# Designing an antibody Fv against a Spirochaeta aurantia protein

The target is the uncharacterized 12.7 kDa protein in the trpE 5' region of Spirochaeta aurantia.

Target sequence: MATDASYAAFVVDQAGPRLRVRVGRMFGEYALYVDEKVVGFLCDNRTLLKPTDAGREFFENPEIGHPYPGAKDYWVADDVVEEAPRFQDLLRVTAAALPAPKPRKAKTKTPGAQP

Starting design, numbered sequentially along each chain: VH: QVQLVQSGAEVKKPGASVKVSCKASGYTFTSDYMNWVRQAPRQGLEWMGMILPRYGLTRYAQKFKDRVTMTRDTSTSTVYMELSSLRSEDTAVYYCAREYRKSASDYYIDYWGQGTLVTVSS VL: DIVMTQTPLSLSVTPGQPASISCRSSESLLFSNGKSYLYWYLHKPGQPPQLLIYLASNRASGVPDRFSGSGSGTDFTLKISRVEAEDVGVYYCMQLFSETSTFGGGTKVEIK

This is the structural model for those sequences.
């Protein structure tokens, strides 16, 4: 299981500069952050996003993926990623539907995470 | 033809609120961001924030984030900017301005409303 | 917020002479796609601001070719090859790189 750094860079490019988007490396894969919220993961060169009611309209019949064994269902968003304006809107509505990240007093070290 | 028509001039007392409207026509209202920019007398342009009308999602300049609220009504293709706790320094012309998303990488603010003068005085 | 610094604060130009305006950003406006998210506007008296240049160097529709933009990253220049009376106003640089846009302080251009 791995995701190429070039794939992660492509996903960030499709998200554009205007969103607060970054990736964090996790055991050869990546967590995808918008506004410091985990909105999904990049696994096996695929983009997996957390399902939200607001995000449902971006999919006709979303393929389900799991970033790791035992994970909840995620939507495979590879087709949306290819259409950058649509991907950017999906990222914004997904992040808006997720709870704000909890404030922390000390940095959590995340293996492989780099903006 | 893209057109942004704003509500008329307002006079307010310190501590009040003002709500400026901006009605859009000639394009798909929900597809492009709407920005708000002001200019106080003898000062430069100042960005206040933006709204993505389809989803009502907003981003505000740090200076205004505790006092500004941007909303929209998609049925009338209208965005609103409300500024609360007005001070004399808030006397300015307020503009709405469309940010056209030509593509993921090509976007720019191209069309502006006519401006709304808000005067805050005792 | 990204701070945008313009120089000079004002220009007084003989008609037909060139003008040059500098804009510097506190952070790079260059994205991985090779584009710099820097924009130039003209604010003429009694009118809303008008887009002149987008993405550092592209003239907006209807803008005369005497206007040109250049630069990348943090340092940008607007040039007017021959200033005309209709070019009077205040020129602003602006960035749409971050979620929170910012304008430069403006450069007033006058005819002497």
């Amino acid at each position: 299981m791995a995701t190429d750094a070039s794939y992660a860079a492509f996903v960030v490019d499709q998200a554009g500069p205007r969103l607060r988007v970054r990736v964090g490396r996790m055991f050869g894969e990546y967590a995808l952050y918008v506004d410091e919220k985990v909105v999904g993961f990049l696994c096996d060169n695929r983009t997996l996003l957390k399902p939200t009611d607001a995000g449902r309209e971006f999919f006709e019949n979303p393929e389900i993926g799991h970033p790791y064994p035992g994970a909840k269902d995620y939507w495979v968003a590879d087709d949306v990623v290819e259409e950058a304006p649509r991907f950017q809107d999906l990222l914004r509505v997904t992040a808006a539907a997720l709870p704000a990240p909890k404030p922390r007093k000390a940095k959590t070290k995340t293996p492989g995470a780099q903006p | 033809q893209v057109q942004l028509v704003q509500s008329g001039a307002e006079v307010k007392k310190p501590g009040a609120s003002v709500k400026v409207s901006c009605k859009a026509s000639g394009y798909t209202f929900t597809s492009d961001y709407m920005n708000w920019v002001r200019q106080a007398p003898r000062q430069g342009l100042e960005w206040m924030g933006m709204i993505l009308p389809r989803y009502g999602l907003t981003r505000y300049a740090q200076k205004f984030k505790d006092r500004v609220t941007m909303t929209r009504d998609t049925s009338t293709s209208t965005v609103y900017m409300e500024l609360s706790s007005l001070r004399s320094e808030d006397t300015a012309v307020y503009y709405c301005a469309r940010e056209y998303r030509k593509s993921a990488s090509d976007y720019y603010i191209d069309y502006w409303g006519q401006g709304t003068l808000v005067t805050v005085s005792s | 917020d990204i701070v945008m610094t313009q120089t000079p604060l004002s220009l007084s130009v003989t008609p037909g002479q060139p003008a040059s305006i500098s804009c510097r950003s506190s952070e790079s406006l260059l994205f991985s796609n090779g584009k710099s998210y820097l924009y130039w506007y003209l604010h003429k008296p009694g009118q809303p601001p008008q887009l002149l240049i987008y993405l550092a160097s592209n003239r907006a529709s209807g803008v005369p070719d005497r206007f040109s933009g250049s630069g990348s990253g943090t340092d940008f220049t607007l040039k007017i090859s021959r200033v005309e009376a209709e070019d009077v106003g205040v020129y602003y640089c602006m960035q749409l790189f971050s979620e929170t846009s910012t304008f430069g302080g403006g450069t007033k251009v006058e005819i002497k």

All structures and binding outcomes here come from computation, and none has been measured.

## CDR-H2, CDR-H1 and VL position 99

Q: What happens when VH Y55S in CDR-H2 is paired with VL S98H in CDR-L3?

A: The mutant ranks slightly higher and becomes the best design so far. VH Y55 hydrogen-bonds to target E57 and lies against F58, D89 and V93, whereas serine only grazes V93. The smaller residue may make room for its neighbours, since VH L52 now reaches target D89 and VH R54 reaches F58 and D89. VL position 98 keeps its backbone hydrogen bond to target R18.

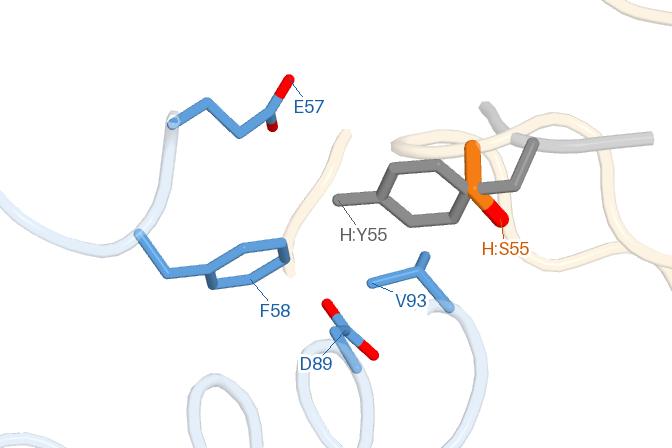
VH Y55S with target E57, F58, D89 and V93, showing the old side chain in gray, the new in orange and the target in blue. These views use one predicted model apiece and draw its polar contacts as dashes; a bond that most other predictions lack is treated as absent in the text.

Q: How does the design respond to VH D32Y, VL S36N and VL E99Y?

A: It ranks about the same, and the substitutions are not kept. The first two sites, in CDR-H1 and CDR-L1, have no lasting target contact before or after. In CDR-L3, VL Y99 retains the backbone bond to target R18 and the contact with R20, while removing a negative charge near target D35.

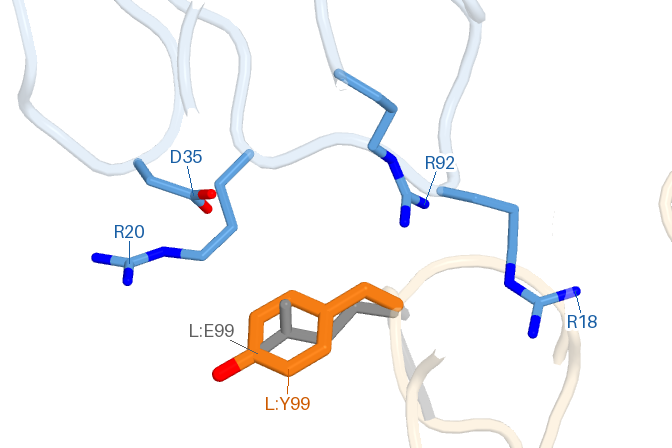
VL E99Y with target R18, R20, D35 and R92.

Q: What if VL E99Y comes with VH S31D instead?

A: This is a far poorer predicted binder and is discarded. VH D31 in CDR-H1 touches target P85, where serine had no stable contact. VL Y99 keeps the backbone bond to target R18 but trades R20 for A113. VH N35 loses its hydrogen bond to target R18, and VH R54 loses its packing against target F58 and D89.

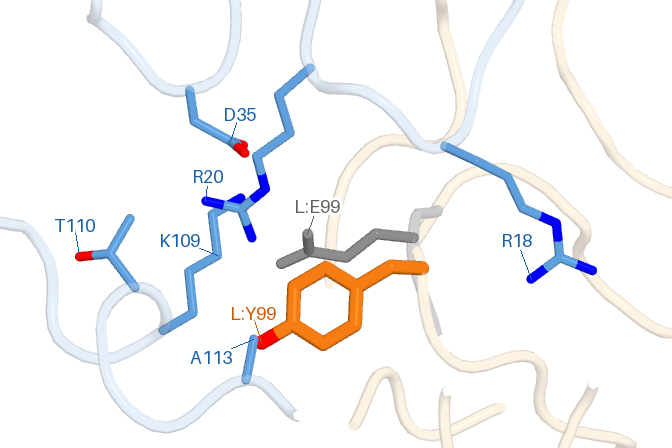
VL E99Y with target R18, R20, D35, K109, T110 and A113.

Q: What does VL E99Y do alone?

A: The modelled interface deteriorates sharply, so the mutant is dropped. Tyrosine still rests against target R20, but the backbone bond to target R18 disappears. That loss cannot be the whole explanation, because the previous mutant keeps the bond and also fares badly.

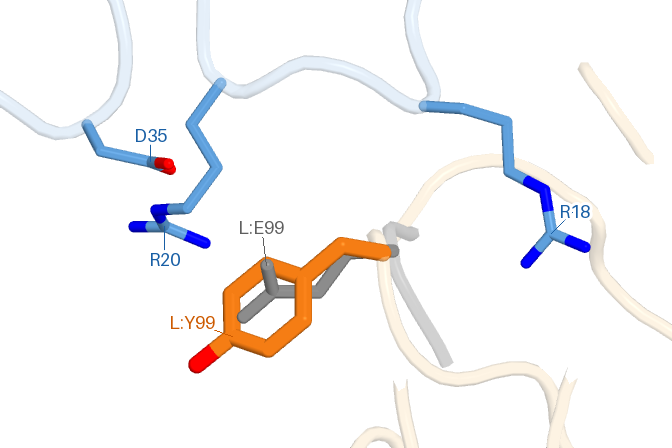
VL E99Y with target R18, R20 and D35.

Q: How do VH S31D, VH D32Y and VL E99Y fare together?

A: The mutant is a better predicted binder, and all three are carried forward. VH D31 meets target P85, and VL Y99 touches target R20 without the backbone bond to R18. VH Y33, R54 and R101 gain contacts with target R18, R86 and Q88, respectively. Only VH D32Y separates this mutant from the much poorer pair above, so it helps in this combination. It has no stable target contact, so its effect is presumably indirect.

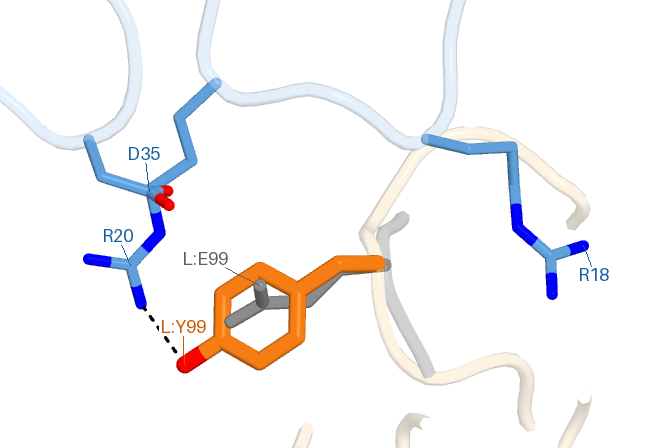
VL E99Y beside target R18, R20 and D35.

## CDR-H3 and the edge of CDR-L1

Q: What follows from VH A104D in CDR-H3?

A: The substitution is predicted to be very harmful and is rejected. Alanine sits against target D13, whereas aspartate touches target P85 in a shifted pose, and VH Y33 leaves target R18. Repulsion between the new carboxylate and target D13 is a plausible cause.

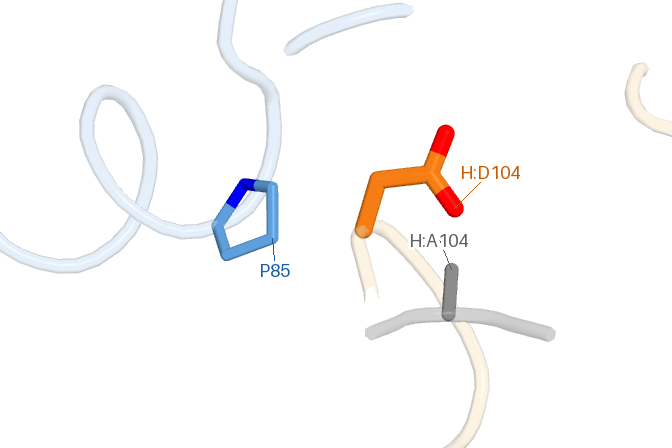
VH A104D with target P85, the old binder laid onto the new pose.

Q: What is the effect of VL S36N by itself?

A: It is predicted to be harmless, with no gain, and is not adopted. Neither serine nor asparagine at this CDR-L1 site holds a target contact, which fits the level result, although some contacts change elsewhere.

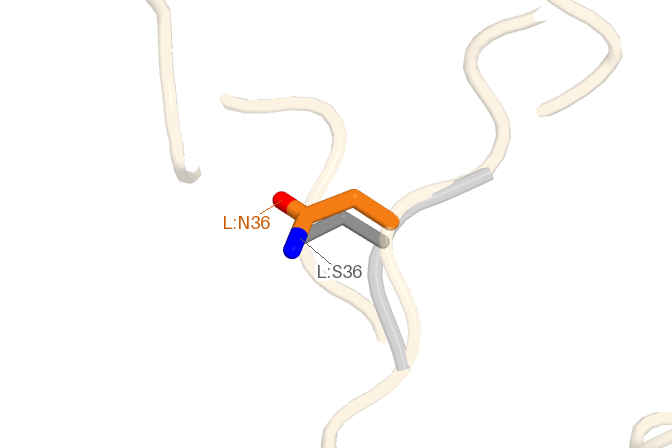
VL S36N, with no target residue near enough to draw.

## CDR-H2 at the helices and VL at the target loop

Q: How do VH R54N, VH K102V and VL H98E affect the design?

A: The mutant ranks far lower and is set aside. VH R54 forms a salt bridge with target D89 and lies along F58 and R86, and asparagine keeps none of this. VH V102 loses the lysine's contact with target P85, while VL E98 retains the backbone bond to target R18. The pose also shifts. Losing the long basic side chains may matter, but no single substitution can be blamed.

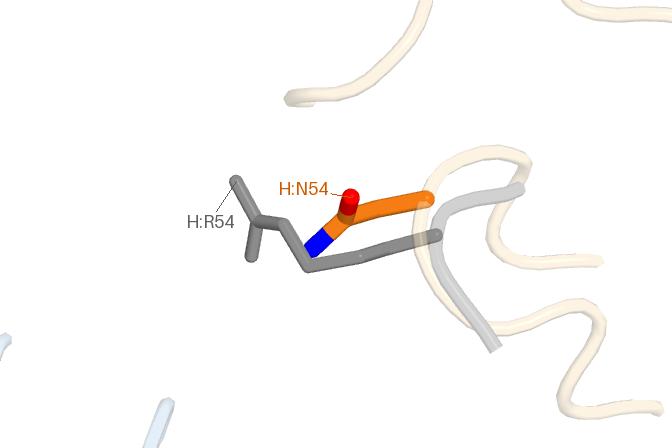
VH R54N, the old binder laid onto the new pose, with no target residue near enough to draw.

Q: What happens when VH S55Y restores the starting tyrosine?

A: The result is a poorer predicted binder, so serine stays. Tyrosine regains the hydrogen bond to target E57 and contacts with F58 and D89, where serine only brushes V93. However, VH R54 leaves target F58, and VH Y33 and L52 lose contacts with target R92. The ring seems to compete with its neighbours, so a residue can gain contacts while the whole interface suffers.

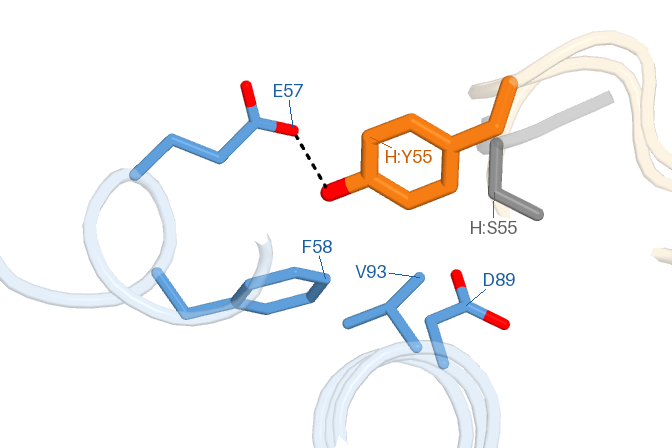
VH S55Y with target E57, F58, D89 and V93.

Q: What comes of combining VH R54S, VL F31N and VL H98S?

A: The modelled interface deteriorates greatly, and none is kept. VH S54 hardly reaches target D89 and cannot form the salt bridge. In CDR-L1, VL F31 rests on target V12 and G16, which the smaller, polar asparagine only skims. VL S98 keeps the backbone bond to target R18. Either of the first two substitutions could account for the decline.

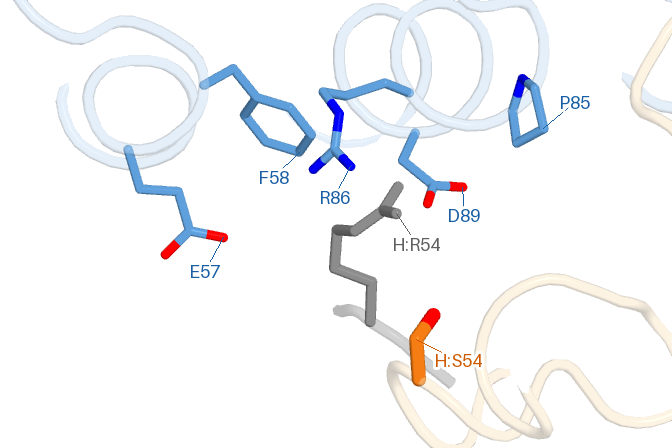
VH R54S with target E57, F58, P85, R86 and D89.

Q: What does VL H98S do alone?

A: The ranking is essentially unchanged, and histidine stays. Both residues bond to target R18 through the backbone, which needs no particular side chain. This suggests that the previous decline comes from the other substitutions, and that the first mutant's slight gain owes more to VH Y55S.

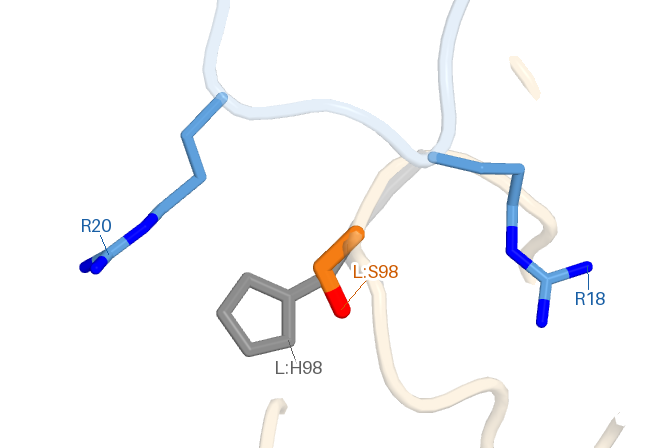
VL H98S with target R18 and R20.

Q: How does the ring exchange VL F31H fare?

A: It ranks slightly lower, so phenylalanine remains. Histidine keeps the contacts with target V12 and G16, adds P17 and hydrogen-bonds to the G16 backbone, while VH loses some contacts with target R92 and F58. This largely nonpolar patch may prefer a hydrophobic ring, which would also fit the asparagine mutant.

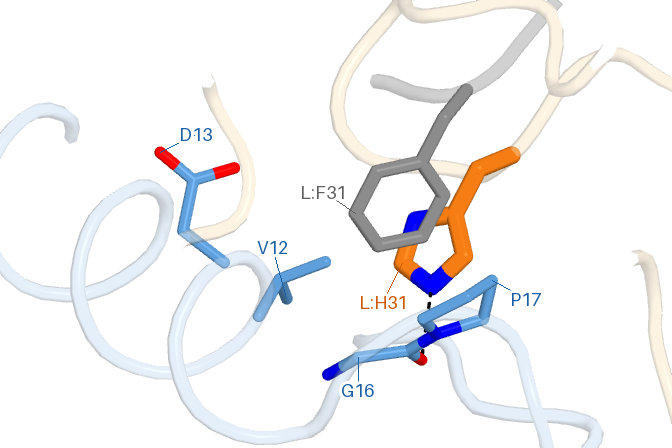
VL F31H with target V12, D13, G16 and P17.

## Around target R92, R18, D13 and D89

Q: What does VL Y99D do in CDR-L3?

A: The modelled interface improves, making this the best design so far. Aspartate gives up the tyrosine's contact with target R20 and forms a salt bridge with target R92, which the original glutamate did not make. That pairing probably outweighs having the negative target D35 nearby. VL F31 also gains contacts with target P17 and V21.

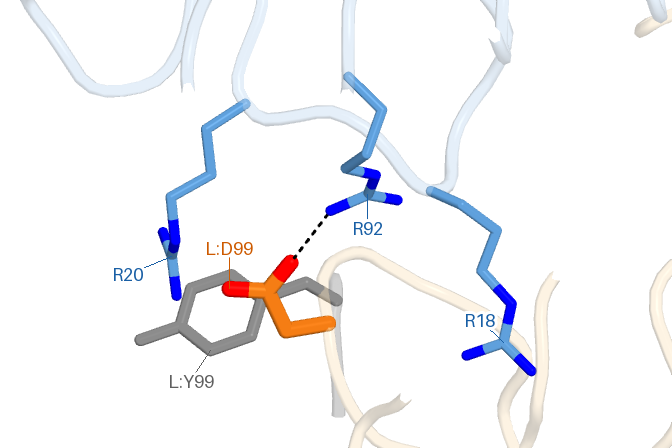
VL Y99D with target R18, R20 and R92.

Q: What results from VL L30V with VL H98S?

A: The pair is predicted to be harmless but brings no benefit and is not kept. VL position 30 has no lasting target contact either way. VL H98 now engages target P17 and R20 as well as R18, and serine keeps only the R18 backbone bond. Gains elsewhere, including a hydrogen bond from VH Y33 to target R92, may compensate.

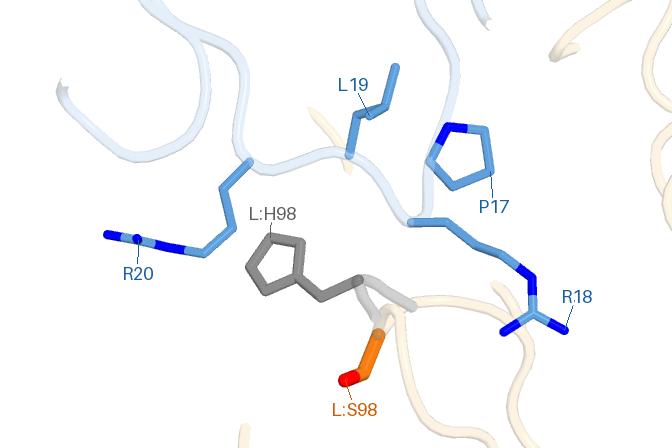
VL H98S with target P17, R18, L19 and R20.

Q: How does VL N33H in CDR-L1 compare?

A: It ranks about level, and asparagine is retained. The hydrogen bond to target D13 gives way to a glancing touch, while VL F31 picks up contact with D13. That bond therefore appears dispensable.

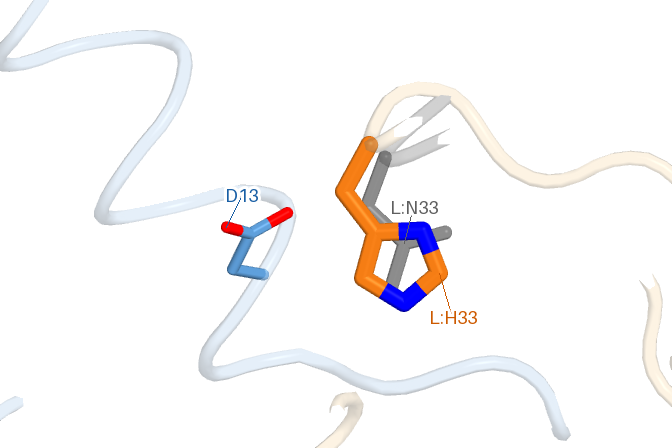
VL N33H with target D13.

Q: What happens with VH R59Q in CDR-H2 and VL S101D in CDR-L3?

A: The mutant is a much poorer predicted binder and is rejected. Glutamine removes a positive charge near target R92 but also loses contact with it. VL D101 turns a hydrogen bond with target R18 into a salt bridge, yet VH Y33 and N35 lose their hold on R18. The new charge may disturb an already well-organized site, although the two substitutions are not tested separately.

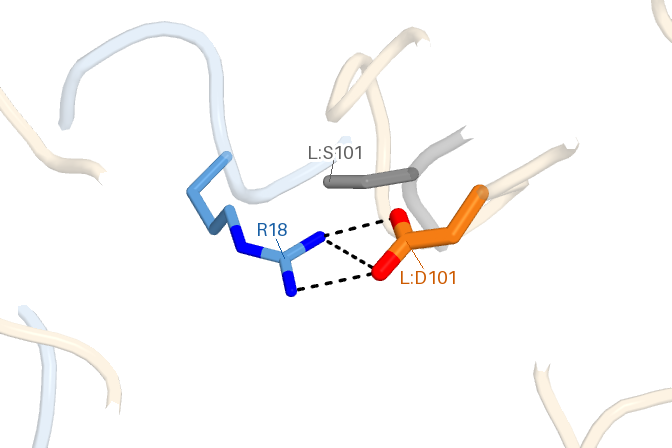
VL S101D with target R18.

Q: What is the combined effect of VH L52S, VH R54G and VL H98S?

A: The mutant ranks lower and is not kept. VH S52 exchanges leucine's contact with target R92 for a hydrogen bond to D89. Glycine gives up the arginine's salt bridge to target D89 and its contacts with F58, P85 and R86. VL S98 again keeps only the backbone bond to target R18. Loss of the arginine is a likely contributor, but it is not isolated.

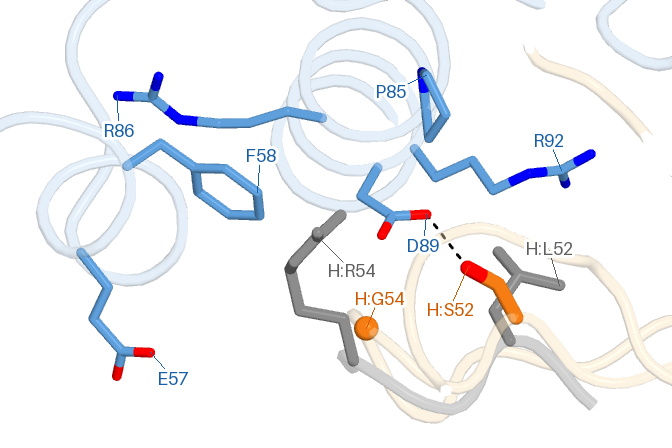
VH R54G and L52S with target E57, F58, P85, R86, D89 and R92.

## The whole interface

The overall best design is a far better predicted binder than the start, and its interface is modelled with confidence. It carries VH S31D, D32Y and Y55S, with VL S98H and E99D, the latter reached by way of tyrosine.

Final design: VH: QVQLVQSGAEVKKPGASVKVSCKASGYTFTDYYMNWVRQAPRQGLEWMGMILPRSGLTRYAQKFKDRVTMTRDTSTSTVYMELSSLRSEDTAVYYCAREYRKSASDYYIDYWGQGTLVTVSS VL: DIVMTQTPLSLSVTPGQPASISCRSSESLLFSNGKSYLYWYLHKPGQPPQLLIYLASNRASGVPDRFSGSGSGTDFTLKISRVEAEDVGVYYCMQLFHDTSTFGGGTKVEIK

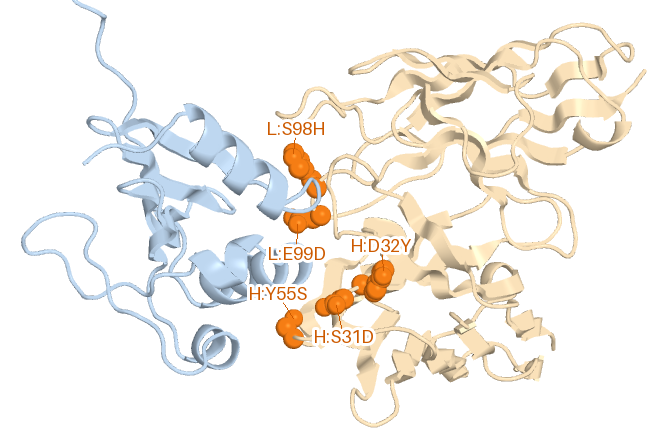
The final complex, with the target in pale blue, the binder in pale orange and side chains that differ from the start as orange spheres.

At the target's loop, the predictions favor surrounding R18 with an acid at VH E99, hydrogen-bonding side chains at VH N35 and VL S101, and packing from VH Y33, VH M50 and VL L96. Target P17 sits among aromatic residues: VH Y107 and VL F31, Y37 and F97. Phenylalanine is slightly preferred to histidine at VL 31, while VL 98 accepts histidine or serine.

At the target's helices, they favor long basic side chains at VH R54 and R101 to pair with target D89, aspartate at VL 99 to pair with target R92, and leucines at VH 52 and 57 along R92. A small serine suits VH 55. Tyrosine at VH 32 helps in the combination tested, despite having no stable target contact.

The predictions argue against a bulky tyrosine at VH 55, aspartate at VH 104 and VL E99Y on its own. With less certainty, because these changes come only in groups, they also disfavor replacing VH R54, putting asparagine at VL 31, and combining VH R59Q with an extra acid beside target R18.